# A nanobody and its interface with Rpo5

The starting design is a nanobody (VHH) that lies across strands and loops of its target, DNA-directed RNA polymerase subunit Rpo5.

Target: MKVIASIDILRHELVPRFRILTEEEKKQVLERFNTTEKKLPRILADDPAVKVLKAKHGDLLEINRNSRIAGESVYYRIVV

Starting design: QVQLQESGGGLVQAGGSLRLSCAASGRTSGLEQYGWFRQAPGKEREFVTAIDVNLGLTNYADSVKGRFTISRDNAKNTAYLQMNSLKPEDTAVYYCAGEAWYEGSGRDSELYWGQGTQVTVSS

Here is the predicted structure of the unmutated complex.
Amino acid sequence: MKVIASIDILRHELVPRFRILTEEEKKQVLERFNTTEKKLPRILADDPAVKVLKAKHGDLLEINRNSRIAGESVYYRIVV
Amino acid sequence: QVQLQESGGGLVQAGGSLRLSCAASGRTSGLEQYGWFRQAPGKEREFVTAIDVNLGLTNYADSVKGRFTISRDNAKNTAYLQMNSLKPEDTAVYYCAGEAWYEGSGRDSELYWGQGTQVTVSS
């Protein structure tokens, strides 16, 4: 009950908190923040969250976290 | 471990301005949020403002909107608080806060506080 249950629990928790953006959504984020892919913070392809989501190089992730400073916060990471 | 050091506090006349700095050192690669809080004598510590390290998204308490501006310089691992149109009600010890996530998939953060810098606004 260890590895399989842990993977299922991890995937369930990650899906509501992490989302792979479509190319259209990615363009909208870059425009909204007046930025480029090179300026976005990165996440490595071998990161456990990237592997669970099956995200690929170049994907932009939208991450929902609760900041103990700012409250509900949305973060963006580019997979490299 | 992240260490935060505030500077820039002092005594200023009402209507004046001050600029606070918060320099972060140590394991700063995981810092993703800076914040400023303040505590007046006999009151609880209250939120003032926050800035996201990566995109520079800001959030302000209603009492300071339009007068205070938070910014950051990621190359220096430093956050700034520009305080304009200061009022005696702004008198408090101002604390810098930093929040770090060291694992991209981690749910928990590490919260760090500076020692505080006194701001006194006289009438």

All structures here are computed, and each outcome is an assessment of the modelled interface rather than a measurement. Numbering runs sequentially along each chain, without an antibody scheme.

Binder residues Gln33, Phe37, Ala97, Glu99 and Leu111 surround Ile69, in a target loop. Among the nanobody's three binding loops, CDR1 pairs Glu32 with target Arg65 and Arg77, CDR2 rests two leucines against target Phe33, and CDR3 runs alongside target Ser67 and Arg68.

## Around the three binding loops

The first variant has serine in place of Glu103, a CDR3 residue with no consistent target contact. It ranks about level with the start. Serine finds no partner either, and the start remains the baseline, the best design so far.

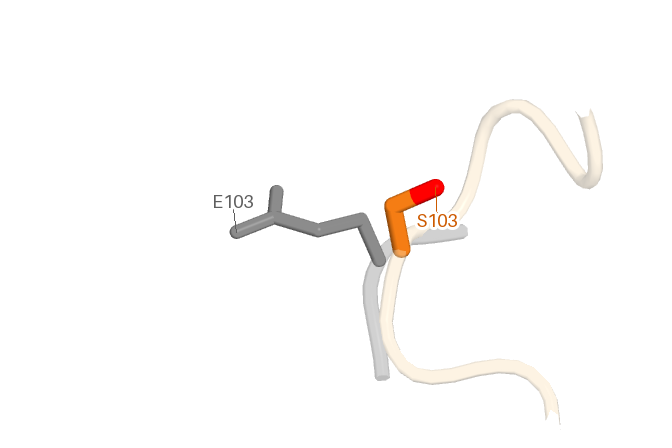
Serine in place of binder Glu103, old side chain gray and new orange; target residues, blue in close-ups, are too distant to appear. These views use one predicted model apiece and draw its polar contacts as dashes; only those that persist from model to model count as bonds in the text.

In CDR2, phenylalanine goes in place of Asp52, which grazes target Tyr75. This is a poorer predicted binder. No reliable pose emerges, so the cause is unclear, though the ring may be too bulky.

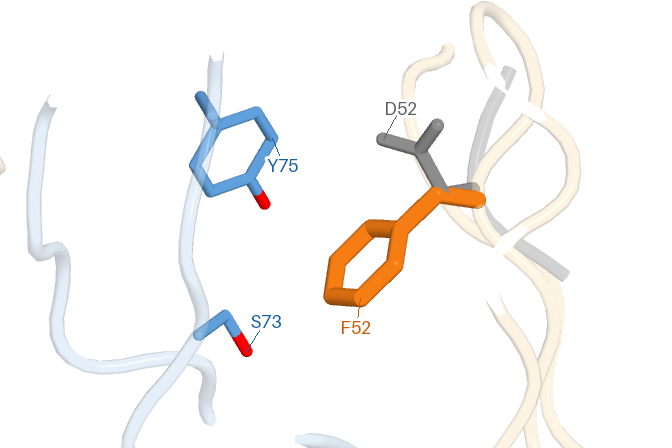
Phenylalanine in place of binder Asp52, with target Ser73 and Tyr75.

Next comes methionine in place of Tyr34, a CDR1 residue just brushing target Ile69. The variant ranks higher and becomes the baseline. Methionine touches Ile69 just as lightly, but binder Gln33 now packs against target Tyr75, and binder Asn59 hydrogen-bonds to the backbone of target Ala70. The flexible side chain may let its neighbours settle.

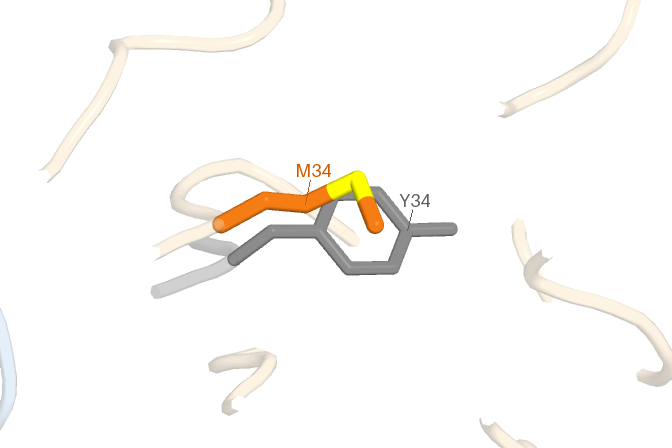
Methionine in place of binder Tyr34, with no target residue near enough to show.

## CDR3 along the target's strands and loops

Two changes come together: aspartate in place of Trp101, which lies against target Arg65, Ser67 and Tyr75, and leucine in place of Gly106, which scarcely reaches target Arg17 and Arg65. Predicted affinity is higher, and both are kept.

Asp101 forms a salt bridge with target Arg77. Leu106 nestles against target Ile63, Arg65, Tyr75 and Arg77, its backbone hydrogen-bonding to Arg65. Binder Glu99 takes over Glu32's salt bridge to Arg65, while binder Gly104 and Arg107 gain bonds to target Arg77 and Asp47, respectively. These strands offer both positive charge and nonpolar surface, plausibly suiting an acid and a leucine, but neither change can be credited alone.

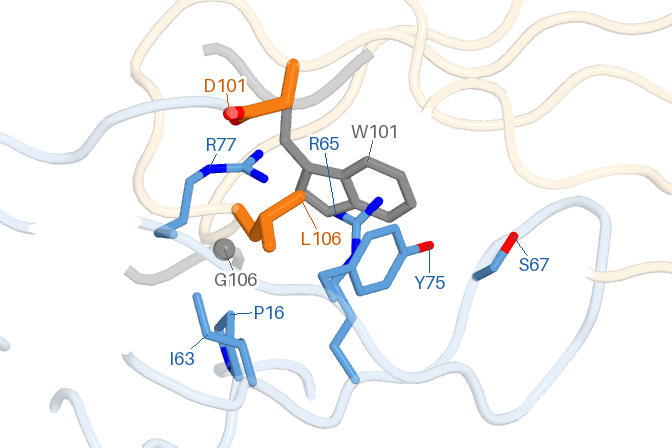
Aspartate and leucine in place of binder Trp101 and Gly106, with target Ile63, Arg65, Tyr75 and Arg77.

Glutamine goes in place of Gly104, whose backbone hydrogen-bonds to target Arg77. The ranking hardly moves, so glycine stays. Glutamine preserves that bond, touches target Ile43 and bonds to the backbone of target Leu44, while binder Asp101 gains a salt bridge to target Arg65. Extra contacts need not improve a design.

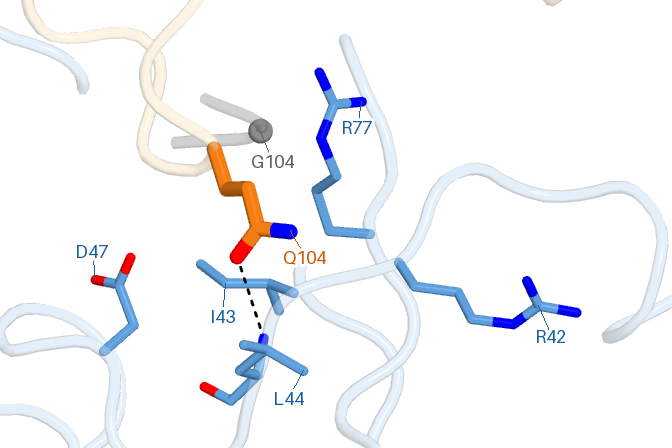
Glutamine in place of binder Gly104, with target Ile43, Leu44 and Arg77.

Another variant has tyrosine in place of Ala97, which sits against target Ile69. It ranks far lower and cannot be placed reliably on the target. A space that suits a methyl group probably cannot hold an aromatic ring.

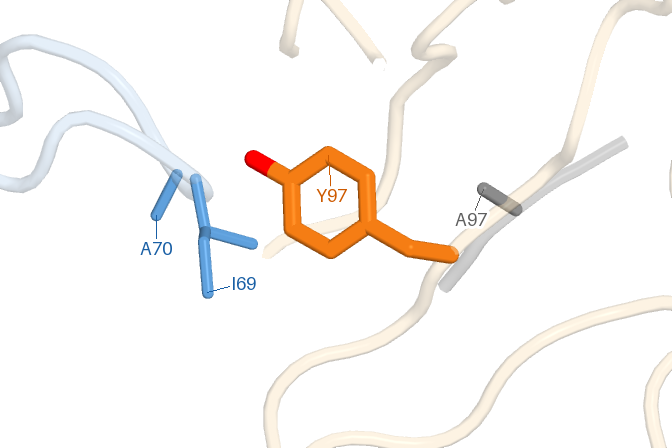
Tyrosine in place of binder Ala97, with target Ile69 and Ala70.

Serine in place of Glu103 returns on the current baseline, where the glutamate still lacks a steady partner. This is a far better predicted binder and is carried forward. Ser103 only skims target Asp47, and the backbone of binder Asp108 gains a hydrogen bond to target Arg65. Those contacts hardly explain so large an effect. Perhaps the remodelled CDR3 brings position 103 nearer Asp47, so removing a negative charge now relieves a repulsion that mattered little at the start.

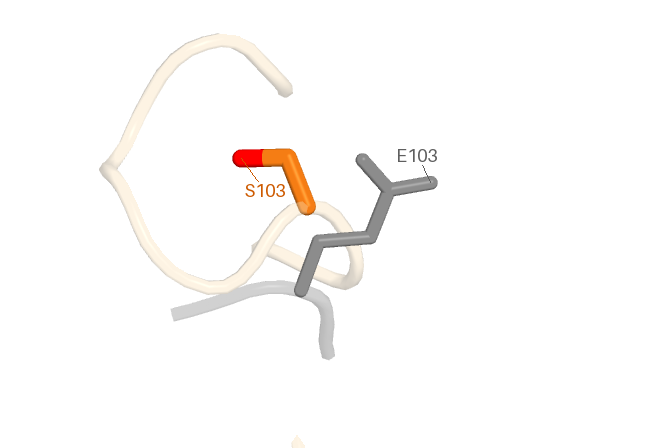
Serine in place of binder Glu103, with no target residue close enough to draw.

Glutamate then goes in place of Asp108, whose backbone bonds to target Arg65. Predicted affinity is essentially unchanged, and aspartate stays. The bond survives, presumably because either acid offers the same backbone.

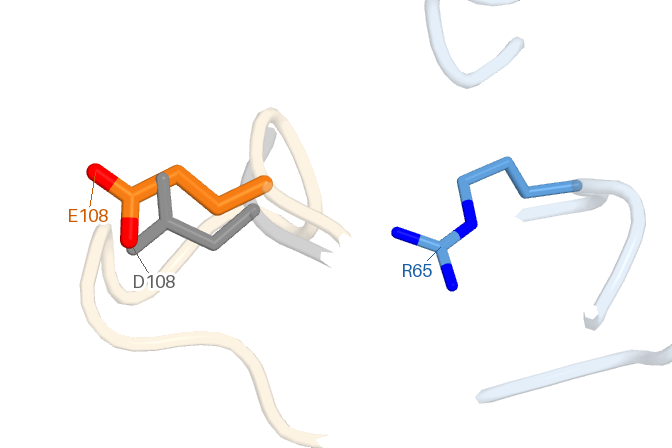
Glutamate in place of binder Asp108, with target Arg65.

The next change is glutamine in place of Glu99. This glutamate forms a salt bridge with target Arg65, hydrogen-bonds to target Ser67 and the Arg68 backbone, and lies along that loop through Ile69. The change is expected to hurt badly. There is no dependable pose, but the two side chains are so alike in shape that the lost charge is a likely cause.

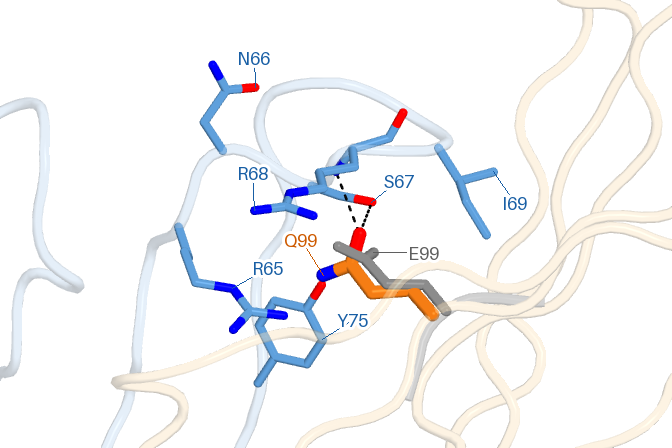
Glutamine in place of binder Glu99, with target Arg65, Ser67, Arg68 and Ile69.

Tyrosine is tried in place of Arg107, the salt-bridge partner of target Asp47. Predicted affinity is lower. The ring leans on target Pro16, and binder Asp101 gains a salt bridge to target Arg65, but binder Asp108 and Ser109 lose their backbone bonds to target Arg65 and Arg68. Losing these and the Asp47 pairing apparently outweighs the gains.

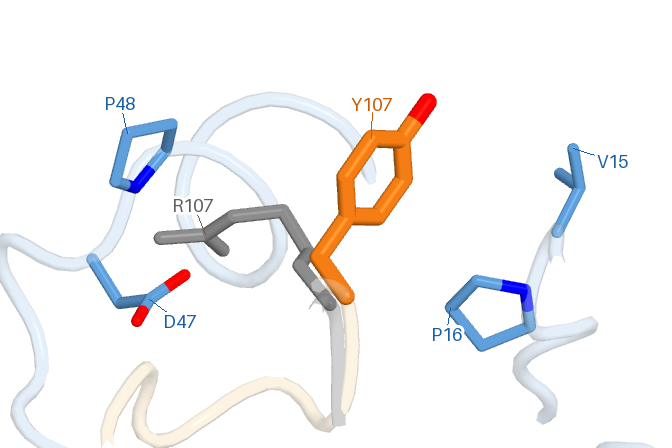
Tyrosine in place of binder Arg107, with target Pro16 and Asp47.

## The pocket around target Ile69 and its borders

In CDR1, tyrosine goes in place of Gln33, which touches target Ile69 and hydrogen-bonds to target Tyr75. The result is a far poorer predicted binder. The ring contacts target Ser67, Ile69, Ala70, Ser73 and Tyr75, bonding to Ser73 instead of Tyr75. Binder Glu99 loses its packing against target Arg68, and binder Asp108 its bond to target Arg65, suggesting that the bulk displaces CDR3.

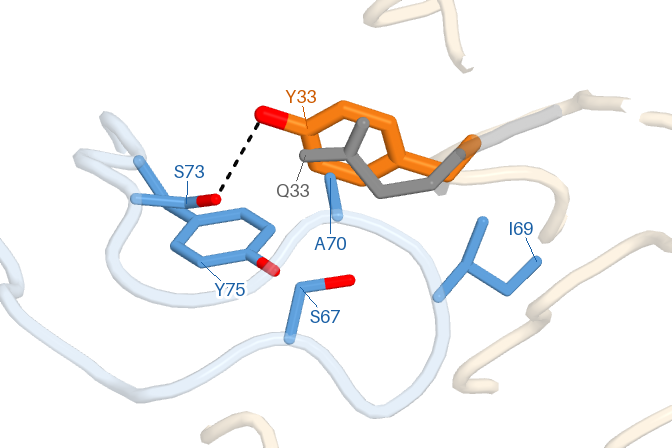
Tyrosine in place of binder Gln33, with target Ser67, Ile69, Ser73 and Tyr75.

One variant combines arginine in place of Glu99, which holds target Arg65 and the adjoining loop, with tyrosine in place of Asp108, whose backbone also bonds to Arg65. It ranks far below the baseline, with no trustworthy pose. Repulsion between the new arginine and Arg65 is plausible, although the tyrosine may contribute.

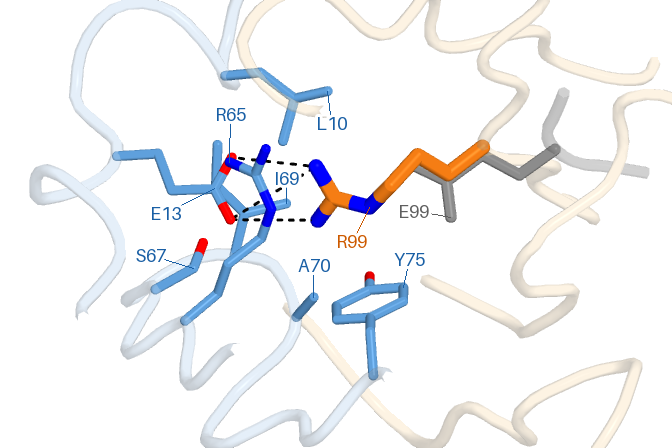
Arginine in place of binder Glu99, with target Arg65, Ser67, Ile69 and Tyr75.

Aspartate in place of Glu99 shortens the side chain that spans target Arg65 and the Ser67 to Ile69 loop. Predicted affinity is much lower. The salt bridge and Ile69 contact persist, but the hydrogen bonds to Ser67 and Arg68 disappear. Binder Gln33 also trades its Ile69 packing and target Tyr75 bond for bonds to target Ser67 and Ser73. Charge alone seems insufficient without glutamate's reach.

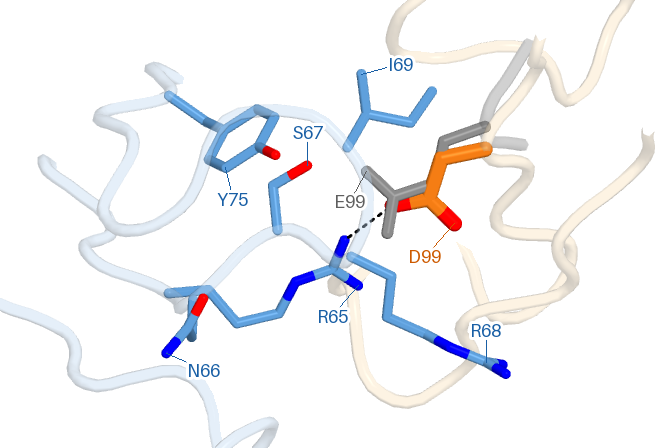
Aspartate in place of binder Glu99, with target Arg65, Ser67, Arg68 and Ile69.

Leucine goes in place of Gly35, which makes only faint contact with target Ile69. This is expected to hurt greatly. The pose is uncertain, but leucine may fill space that Ile69 needs.

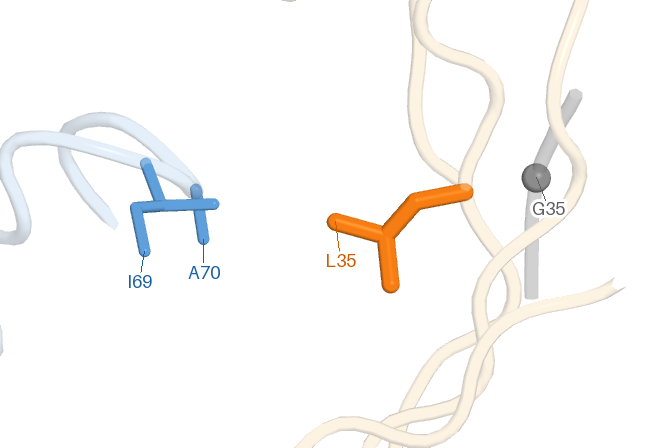
Leucine in place of binder Gly35, with target Ile69 and Ala70.

CDR2 receives tryptophan in place of Leu57, which rests on Phe33 in a target helix. The variant ranks lower. Tryptophan keeps that contact and adds target Ala70 and Ser73, while binder Gln33 leaves target Ile69 and bonds to target Ser67, Ser73 and the Ala70 backbone. The larger ring may disturb how the target loop sits.

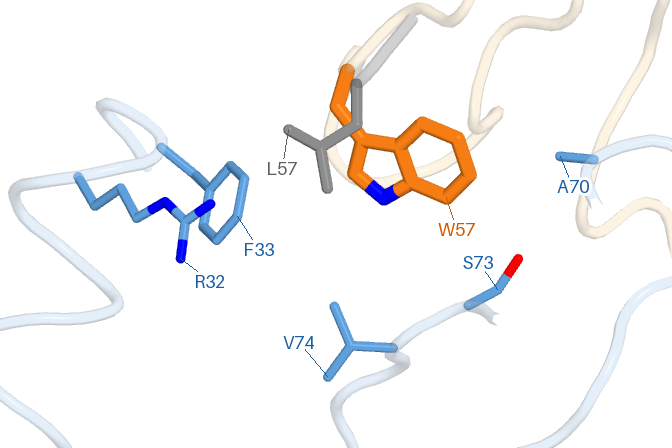
Tryptophan in place of binder Leu57, with target Phe33, Ala70 and Ser73.

Phenylalanine goes in place of Gln33, the binder's partner for target Ile69 and Tyr75. Predicted affinity is far lower. The ring covers the same residues as tyrosine did, without a hydrogen bond, and binder Glu99 loses its salt bridge to target Arg65 and its hold on target Arg68. Both aromatics appear to crowd that glutamate.

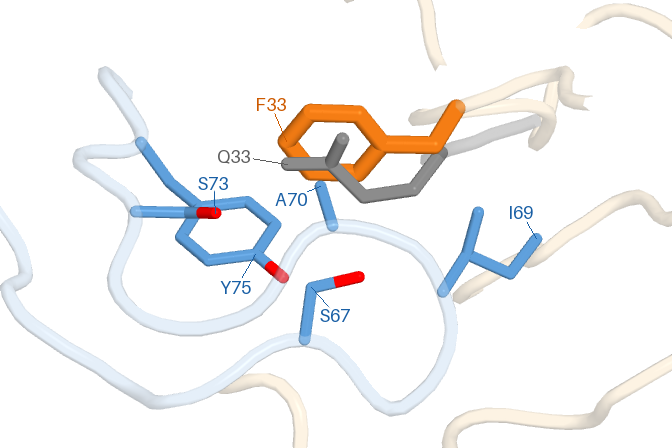
Phenylalanine in place of binder Gln33, with target Ser67, Ile69, Ser73 and Tyr75.

Leucine in place of Ser105 is paired with tyrosine in place of Leu111. The serine touches target Ile43 and hydrogen-bonds to target Asp47, while Leu111 lies against target Arg68 and Ile69. The pair makes a much poorer predicted binder. Leu105 takes up the strand contacts that Leu106 makes in the baseline, suggesting that CDR3 has slipped. Tyr111 retains its neighbours and bonds to the Arg68 backbone, while binder Glu99 loses its own bond there. Either change could be responsible.

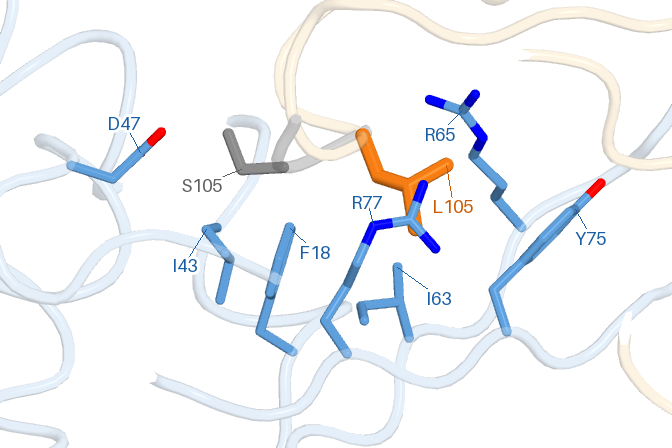
Leucine in place of binder Ser105, with target Ile43, Asp47, Ile63, Arg65, Tyr75 and Arg77.

## The whole interface

The best design carries methionine in place of Tyr34, aspartate in place of Trp101, serine in place of Glu103 and leucine in place of Gly106. It ranks far above the start, and its interface is confidently predicted.

Final design: QVQLQESGGGLVQAGGSLRLSCAASGRTSGLEQMGWFRQAPGKEREFVTAIDVNLGLTNYADSVKGRFTISRDNAKNTAYLQMNSLKPEDTAVYYCAGEADYSGSLRDSELYWGQGTQVTVSS

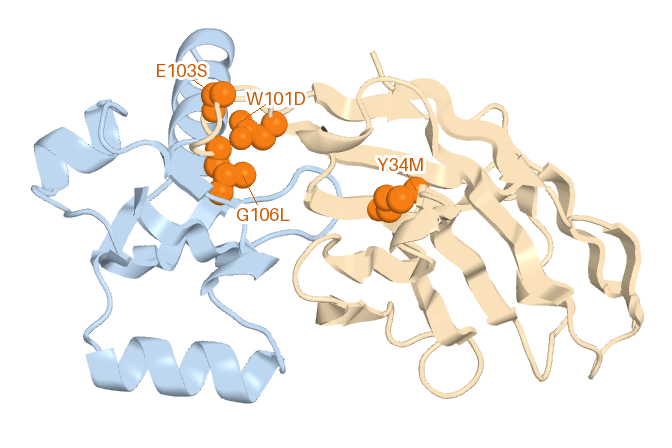
The final complex, target pale blue and binder pale orange, with side chains that differ from the start as orange spheres.

The predictions favor a binder that leaves room for target Ile69, with small residues at 35 and 97 and nonpolar walls from Phe37 and Leu111. Beside this pocket, they favor glutamate at binder position 99, apparently for both charge and length, and glutamine over an aromatic at 33.

Along the target's strands, the preferred CDR3 combines leucine at 106 with aspartate at 101 and makes backbone hydrogen bonds to target Arg65 and Arg77. In that setting, serine beats glutamate at 103, and arginine at 107 pairs with target Asp47. Elsewhere on the binder, methionine suits position 34 and leucine suits 57.

The changes to avoid are those that add bulk at binder positions 33, 35, 52, 57 or 97, shorten or neutralize Glu99, or give up the Arg107 salt bridge, even when they bring new contacts.